# Reading a Nanobody Interface on an ASCH Domain-Containing Protein

The target was an ASCH domain-containing protein from Bacillales, possibly shown as just one domain of the full protein. The binder was a nanobody, a single antibody domain that reaches its target mainly through three loops, CDR1, CDR2 and CDR3.

Target sequence: MKCLTIRQPWATLIALGEKQLETRSWQTAYRGELAIHAGMGIDTTACRQEPFKSALARHGFTVDNLPRGAIIATSRLAGCYEVTQAAADEGWPGGNELVFGDYAPGRYAWKLEDVTALARPIPAKGRLSFWEYPVLEGEQ

Starting nanobody sequence: EVKLVESGGGLVQPGGSLRLSCAASGSTSILFFMGWYRQTPGKQRDLVADIFGESNTNYGDSVKGRFTISRDNTKNTVYLQMNSLKPEDTAVYYCYGFDSNMKKYWGQGTQVTVSS

A model of the two together, with the target as the first chain:
Amino acid sequence: MKCLTIRQPWATLIALGEKQLETRSWQTAYRGELAIHAGMGIDTTACRQEPFKSALARHGFTVDNLPRGAIIATSRLAGCYEVTQAAADEGWPGGNELVFGDYAPGRYAWKLEDVTALARPIPAKGRLSFWEYPVLEGEQ
Amino acid sequence: EVKLVESGGGLVQPGGSLRLSCAASGSTSILFFMGWYRQTPGKQRDLVADIFGESNTNYGDSVKGRFTISRDNTKNTVYLQMNSLKPEDTAVYYCYGFDSNMKKYWGQGTQVTVSS
């Protein structure tokens, strides 16, 4: 199972459908299933600020109960798009997506779709970039 | 509010071509992502292609090199040129789009049948 490690609260915001775009400085040609792994790191300042605080609170989360060091959702990496000045000039992205990512032109927005939060997070150590979580044949 | 309307589907021989179009109607909002998914009965929808802005394109592996997505930069209209069609391309093709707030819109679908 291909995984991506993301800091909190961004990992949980993705799992909850509050954040649909993951922004990165690097592009990828990978498309398909992608497990969302919450890293050990939490940005506590972000968790206390709007709109992060309200977005988390709608789903019963605070800085104190965010999952860490675990796979928390499955998704599908549907696309990878270069962020452009033209899109920014036309008001993209709007709303909370703008605050939940870094949309400097030349960076990449990764569109995540079919996100499903796991009922029970799967403890795992994260790695940089894409990494593989072993899944036994015939399971899951 | 926003309604996506597909056209151009139909029956075609293997190796043939079709051109699909999808227009956003009933809105003046710009859809920053537009594209196509397809669905075969009993299966999940698969990404065919989409376009962000005017030129930032993304293709599914099974259609890369055969299909070309483009859009009218003054209208919320997207086109899918489908060449070298195969029987496995037979599906309902759904137009989709996202607005600036990442709200998703779907069309009703158009049938493409590649006859054996």

Every structure discussed here was modelled, and every gain or loss in binding is a prediction drawn from those models, not a measurement. Residues are numbered sequentially along each chain, so the nanobody numbers do not follow an antibody scheme.

The site on the target mixed greasy, charged and bare surfaces. Tyr81, Lys111 and Glu113 lay on strands, Ala87, Glu90 and Glu97 on helices, and Trp92, Pro93, Gly94 and Gly95 on a loop. In the starting design, binder Phe32, Phe33 and Phe52 packed around target Trp92, with Phe33 and Phe52 also touching Tyr81. Binder Asp50 formed a salt bridge with target Lys111, and binder Asn58 hydrogen-bonded to target Arg31, Tyr81 and the backbone of Ala78. CDR3 covered the glycine loop and the strand beside it.

Each design below changed the current lead, and replaced it only by scoring above it.

## 1. p.Asn56Val with p.Asn101Tyr

This design joined a CDR2 mutation, p.Asn56Val, to a CDR3 mutation, p.Asn101Tyr. It scored above the starting design and became the current lead. Asn56 had packed on target Tyr81 and hydrogen-bonded to the backbone of Glu82; Val56 kept only the packing. Asn101 had hydrogen-bonded to the backbone of Gly95, whereas Tyr101 packed across Gly94 and Gly95. The added nonpolar surface may have outweighed two lost hydrogen bonds, but the pair was tested together, so neither mutation can claim the gain.

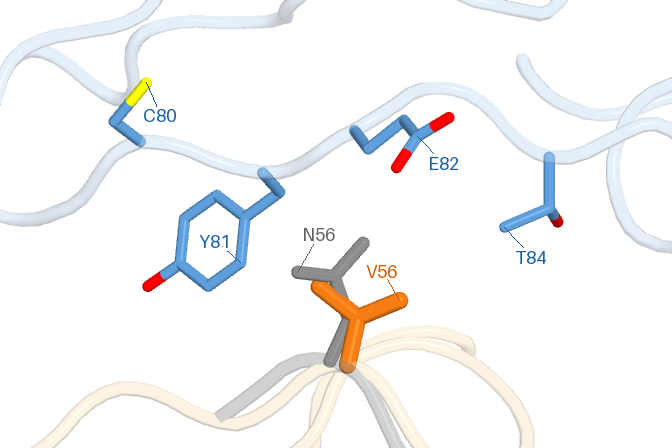
Close-up of p.Asn56Val, with the old side chain in gray, the new one in orange, and target residues including Tyr81 and Glu82 in blue. The close-ups each come from a single predicted structure, whose polar contacts are dashed; the description keeps to bonds found in a majority of the models.

## 2. p.Lys103Arg

Here Lys103, late in CDR3, became arginine. The design scored level with the current lead, which stayed in place. Neither side chain made a steady contact with the target. Swapping one positive charge for another, away from the interface, would be expected to matter little.

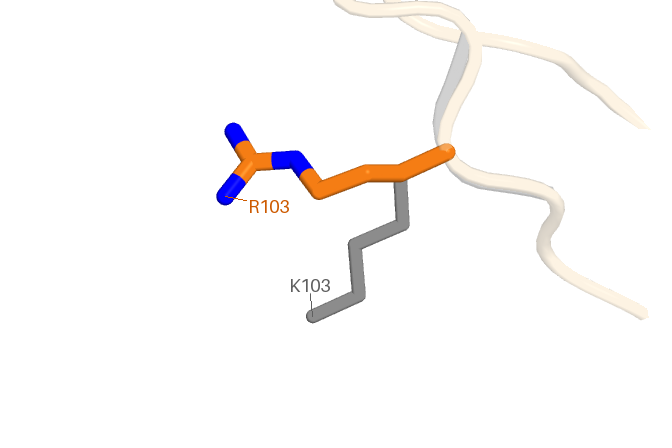
Close-up of p.Lys103Arg, with no target residue near enough to be drawn.

## 3. p.Phe33Trp

The mutation p.Phe33Trp put a larger aromatic side chain in CDR1. The design scored far below the current lead and was dropped. Phe33 had packed among target Tyr81, Trp92 and Lys111. With Trp33 the model could not settle on a trustworthy placement, so there were no new contacts to interpret. One possible reason is size: a space that holds phenylalanine may not hold tryptophan.

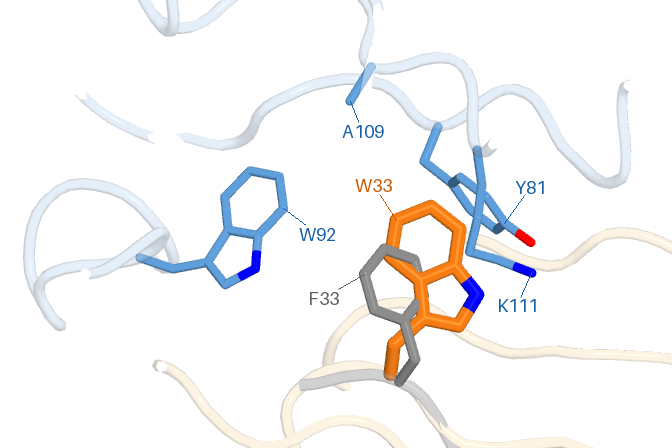
Close-up of p.Phe33Trp, laid onto the earlier design's pose, near target Tyr81, Trp92 and Lys111.

## 4. p.Val56Asn with p.Met102Thr

Two mutations came together: p.Val56Asn, which restored the original CDR2 residue, and p.Met102Thr in CDR3. Their design fell far below the current lead and was not carried forward. Val56 had packed on target Tyr81. Met102 had packed on Gln20, Leu21, Glu97 and Lys111, while its backbone hydrogen-bonded to Gln20. The variant's pose was too uncertain to show what replaced them. Threonine is shorter and more polar than methionine, which may have cost packing, but the share owed to each mutation stayed unknown.

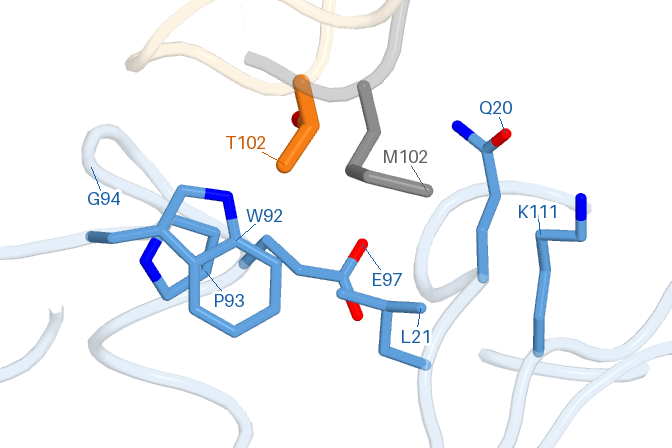
Close-up of p.Met102Thr, with target residues including Gln20, Leu21, Glu97 and Lys111.

## 5. p.Phe98Arg

In CDR3, p.Phe98Arg replaced an aromatic ring with a long, positively charged chain. Far below the current lead was where this design scored, so the lead stood. Phe98 had packed on target Lys111. Arg98 still did, and it added a hydrogen bond to Gln20 and a salt bridge with Glu113. It also brought two positive charges close together, its own and that of Lys111, which probably offset part of the benefit. Elsewhere, Ser100 lost its backbone-to-backbone hydrogen bond with Gly94, and Phe33 let go of Trp92.

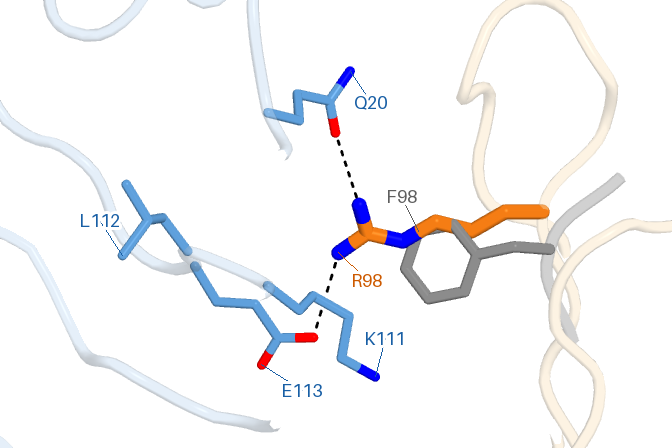
Close-up of p.Phe98Arg, with target Gln20, Lys111 and Glu113.

## 6. p.Tyr96Phe

The next mutation, p.Tyr96Phe, removed a single hydroxyl group from CDR3. The design scored far below the current lead, which was kept. Tyr96 had made only marginal contact with target Lys111, and Phe96 made none that lasted. The larger change was in CDR2, where Val56 and Asn58 both lost their contacts with Tyr81. So small a direct loss does not explain so large a drop; the hydroxyl may have helped hold the binder's own loops in place, though the contacts cannot confirm it.

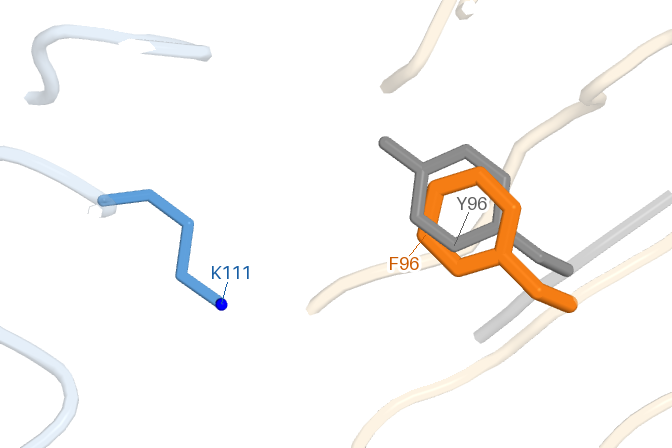
Close-up of p.Tyr96Phe, with target Lys111.

## 7. p.Phe32Leu

CDR1 was changed again, this time by p.Phe32Leu. The result scored far below the current lead and went no further. Phe32 had packed on target Glu90 and Trp92. No reliable pose emerged for Leu32, so its contacts could not be read. Leucine is greasy but has no aromatic ring to lay against Trp92, and that may be what was missed.

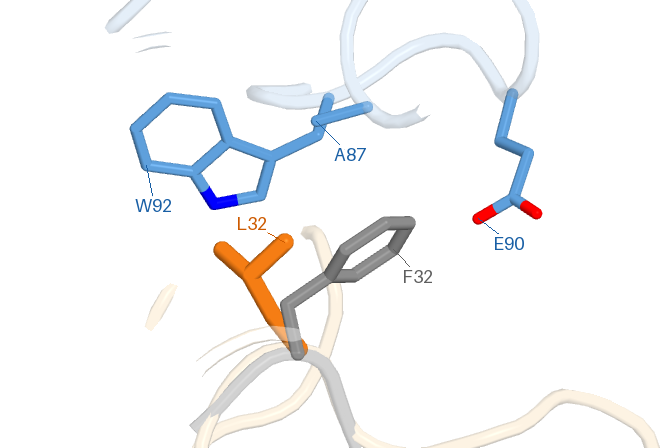
Close-up of p.Phe32Leu, laid onto the earlier design's pose, near target Ala87, Glu90 and Trp92.

## 8. p.Val56Leu

This design lengthened the CDR2 side chain with p.Val56Leu. It too scored far below the current lead, and Val56 stayed. Valine had packed on target Tyr81, while leucine packed on Glu82 instead. That exchanged an aromatic neighbor for an acidic one, probably a poorer match for a greasy side chain. Tyr96 gained a hydrogen bond to Lys111, yet the design still fell.

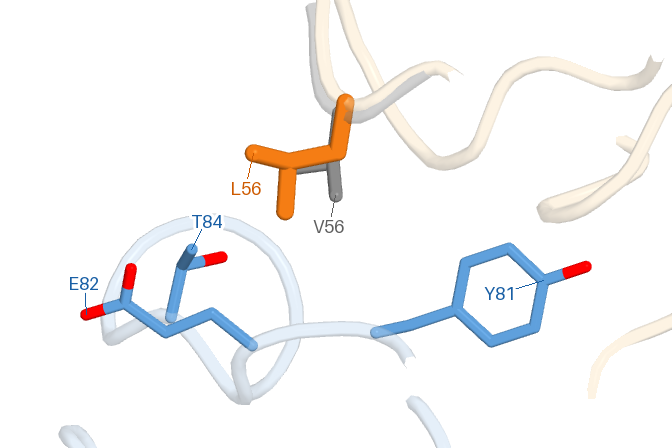
Close-up of p.Val56Leu, with target Tyr81, Glu82 and Thr84.

## 9. p.Tyr101His

In p.Tyr101His, a CDR3 tyrosine gave way to a smaller, more polar ring. The design scored far below the current lead and was set aside. Tyr101 had packed on target Gly94 and Gly95; His101 only grazed them. Histidine probably offered too little surface to cover this bare stretch. Again Tyr96 picked up a hydrogen bond to Lys111 without rescuing the design.

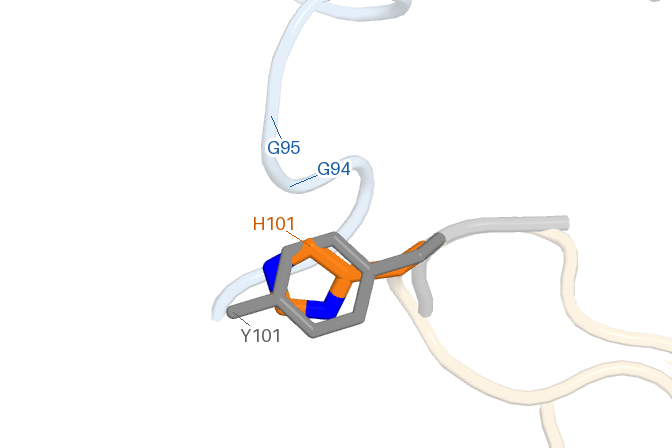
Close-up of p.Tyr101His, with target Gly94 and Gly95.

## 10. p.Val56Ile with p.Asn58Val

Two CDR2 mutations were combined, p.Val56Ile and p.Asn58Val. Scoring far below the current lead, the design was not kept. Ile56 moved from target Tyr81 to Glu82, just as Leu56 had. Asn58 had hydrogen-bonded to Arg31, Tyr81 and the backbone of Ala78 while packing on Tyr81; Val58 kept only the packing. Valine's side chain cannot form hydrogen bonds, a likely part of the loss, but the two effects could not be separated.

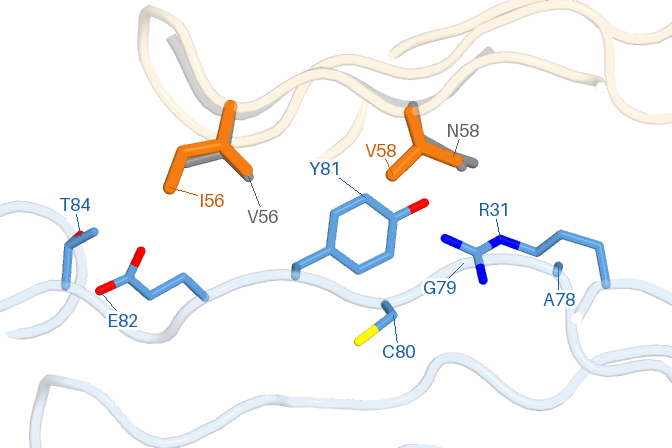
Close-up of p.Asn58Val and p.Val56Ile, with target residues including Arg31, Ala78, Tyr81 and Glu82.

## 11. p.Ser100Leu

The CDR3 mutation p.Ser100Leu set a greasy side chain beside the glycine loop. The design scored level with the current lead, so Ser100 remained. Both residues made the backbone-to-backbone hydrogen bond with target Gly94. Leu100 also packed on Trp92, Pro93 and Gly94, while Met102 lost its packing on Glu97. The new greasy contacts may simply have been balanced by losses such as that one.

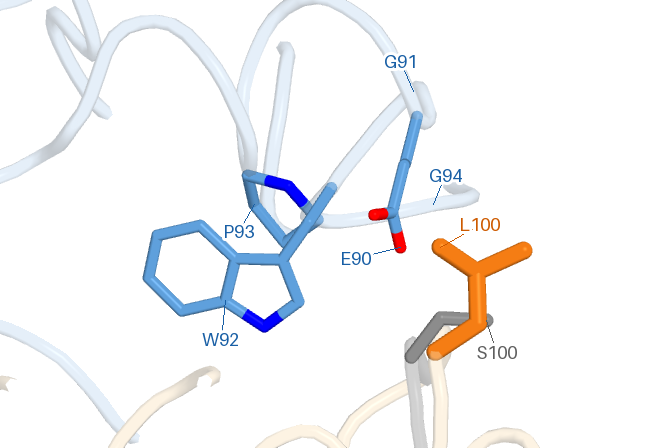
Close-up of p.Ser100Leu, with target residues including Gly91, Trp92, Pro93 and Gly94.

## 12. p.Tyr101Gly

Position 101 came up once more with p.Tyr101Gly, which stripped away the side chain. The design scored far below the current lead, and Tyr101 was retained. Its packing on target Gly94 and Gly95 vanished with nothing steady in its place, and Phe33 lost its contact with Lys111. With no side chain, glycine had no means of covering the loop, the likeliest reason for the drop.

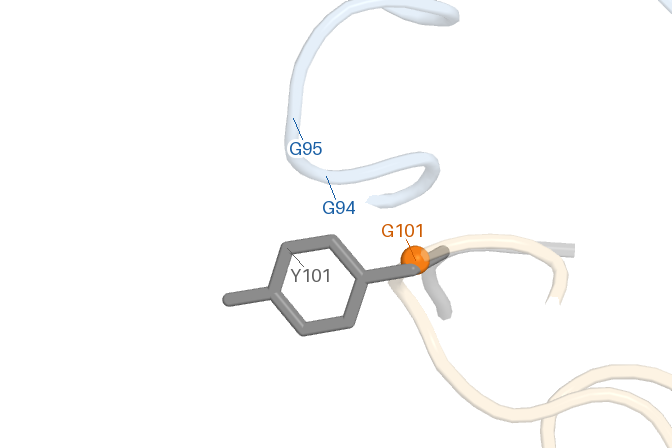
Close-up of p.Tyr101Gly, with target Gly94 and Gly95.

## 13. p.Phe52Asn

In CDR2, p.Phe52Asn exchanged an aromatic side chain for a small polar one. The current lead scored far above this design and held its place. Phe52 had packed on target Tyr81, Ala87 and Trp92. The pose with Asn52 could not be trusted, so no replacement contacts were available. A small polar group is probably a poor stand-in for a ring in this greasy patch.

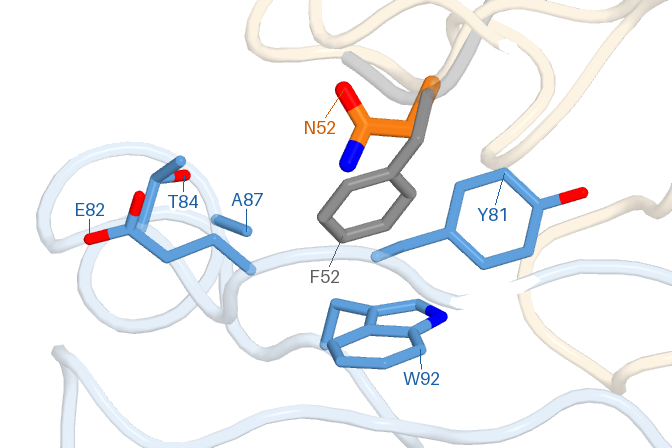
Close-up of p.Phe52Asn, laid onto the earlier design's pose, near target residues including Tyr81, Ala87 and Trp92.

## 14. p.Phe98Tyr

The mutation p.Phe98Tyr kept the CDR3 ring and added a hydroxyl group. This design scored above the current lead and replaced it. Tyr98 still packed on target Lys111, as Phe98 had, and gained a hydrogen bond to Glu113. Tyr96 also regained a hydrogen bond to Lys111. The likely advantage was a polar contact won without giving up the aromatic one.

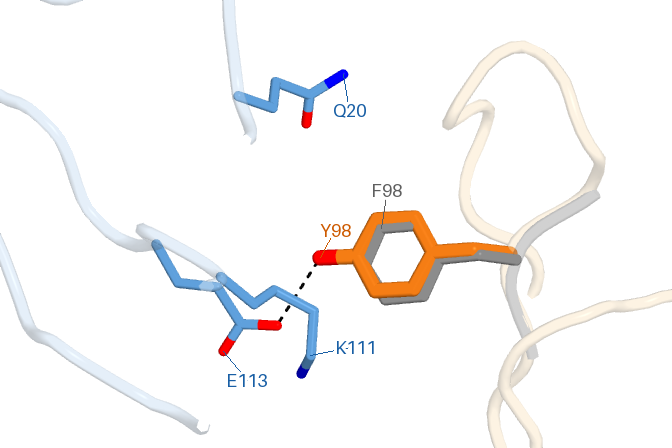
Close-up of p.Phe98Tyr, with target Gln20, Lys111 and Glu113.

## 15. p.Phe32Ile with p.Tyr98Glu

This design paired p.Phe32Ile in CDR1 with p.Tyr98Glu in CDR3. It scored below the current lead, so Phe32 and Tyr98 stayed. Ile32 kept target Trp92 but exchanged Glu90 for Ala87. Glu98 formed a salt bridge with Lys111 but lost the packing there and the hydrogen bond to Glu113. Meanwhile Asp50 lost its own salt bridge with Lys111, so the new charge pair may have replaced an old one rather than added to it. Which mutation cost more could not be told.

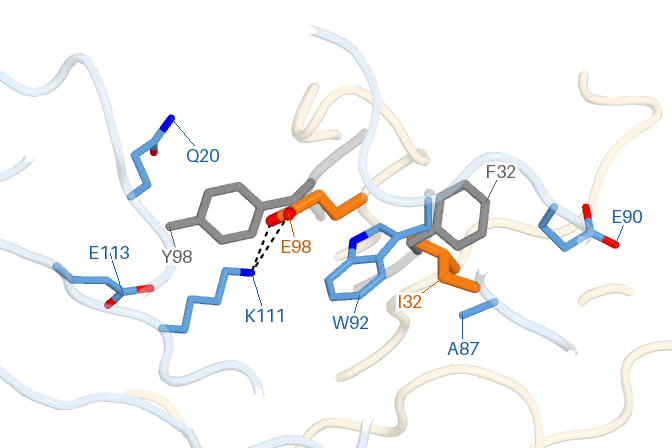
Close-up of p.Phe32Ile and p.Tyr98Glu, with target residues including Ala87, Trp92, Lys111 and Glu113.

## 16. p.Ser100Arg

Finally, p.Ser100Arg placed a long, charged side chain in CDR3. The design scored above the current lead and took over from it. Arg100 kept the backbone-to-backbone hydrogen bond with target Gly94, and its side chain added one to the backbone of Gly91. Reach and polarity together probably made that extra contact possible.

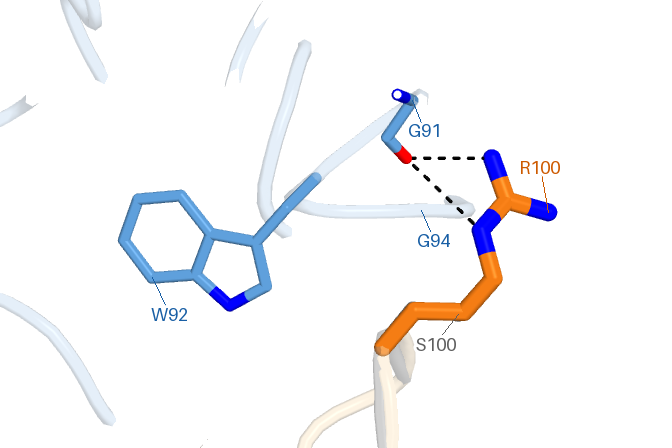
Close-up of p.Ser100Arg, with target Gly91, Trp92 and Gly94.

## The final design

The last lead was the best overall, predicted to score far above the starting design. It carried p.Asn56Val, p.Phe98Tyr, p.Ser100Arg and p.Asn101Tyr.

Final nanobody sequence: EVKLVESGGGLVQPGGSLRLSCAASGSTSILFFMGWYRQTPGKQRDLVADIFGESVTNYGDSVKGRFTISRDNTKNTVYLQMNSLKPEDTAVYYCYGYDRYMKKYWGQGTQVTVSS

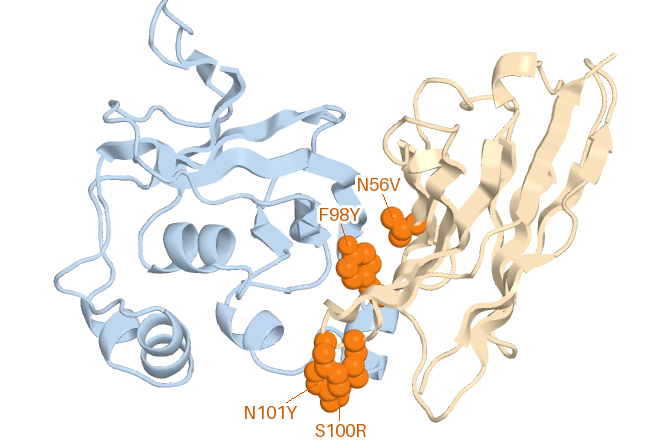
The whole final complex, with the target in pale blue, the nanobody in pale orange, and the side chains that differ from the start as orange spheres.

## What this target wants from a binder

The predictions favored aromatic side chains around target Tyr81 and Trp92. Phe33 and Phe52 did not tolerate the single replacements tried, a larger ring and a small polar group. Phe32 failed as leucine, and isoleucine did no better in a pair. At position 56, valine facing Tyr81 looked best; leucine alone, and isoleucine alongside another mutation, slid toward Glu82.

Over target Gly94 and Gly95, position 101 wanted tyrosine's broad surface, since histidine and glycine both fell far behind. Beside it, position 100 was more forgiving: leucine matched serine, and arginine gained by reaching the backbone of Gly91.

Near target Lys111 and Glu113, position 98 favored a ring with a hydroxyl group. Arginine there lost heavily despite its salt bridge, and glutamate lost in a paired design, so a new charge pair was no guarantee of improvement. Asn58 and Met102 are best kept for their contacts, though each was changed only alongside another mutation. Tyr96 also deserves keeping, but its hydrogen bond to Lys111 is a poor guide, having appeared in strong and weak designs alike. Lys103, away from the target, could change to arginine at no predicted cost.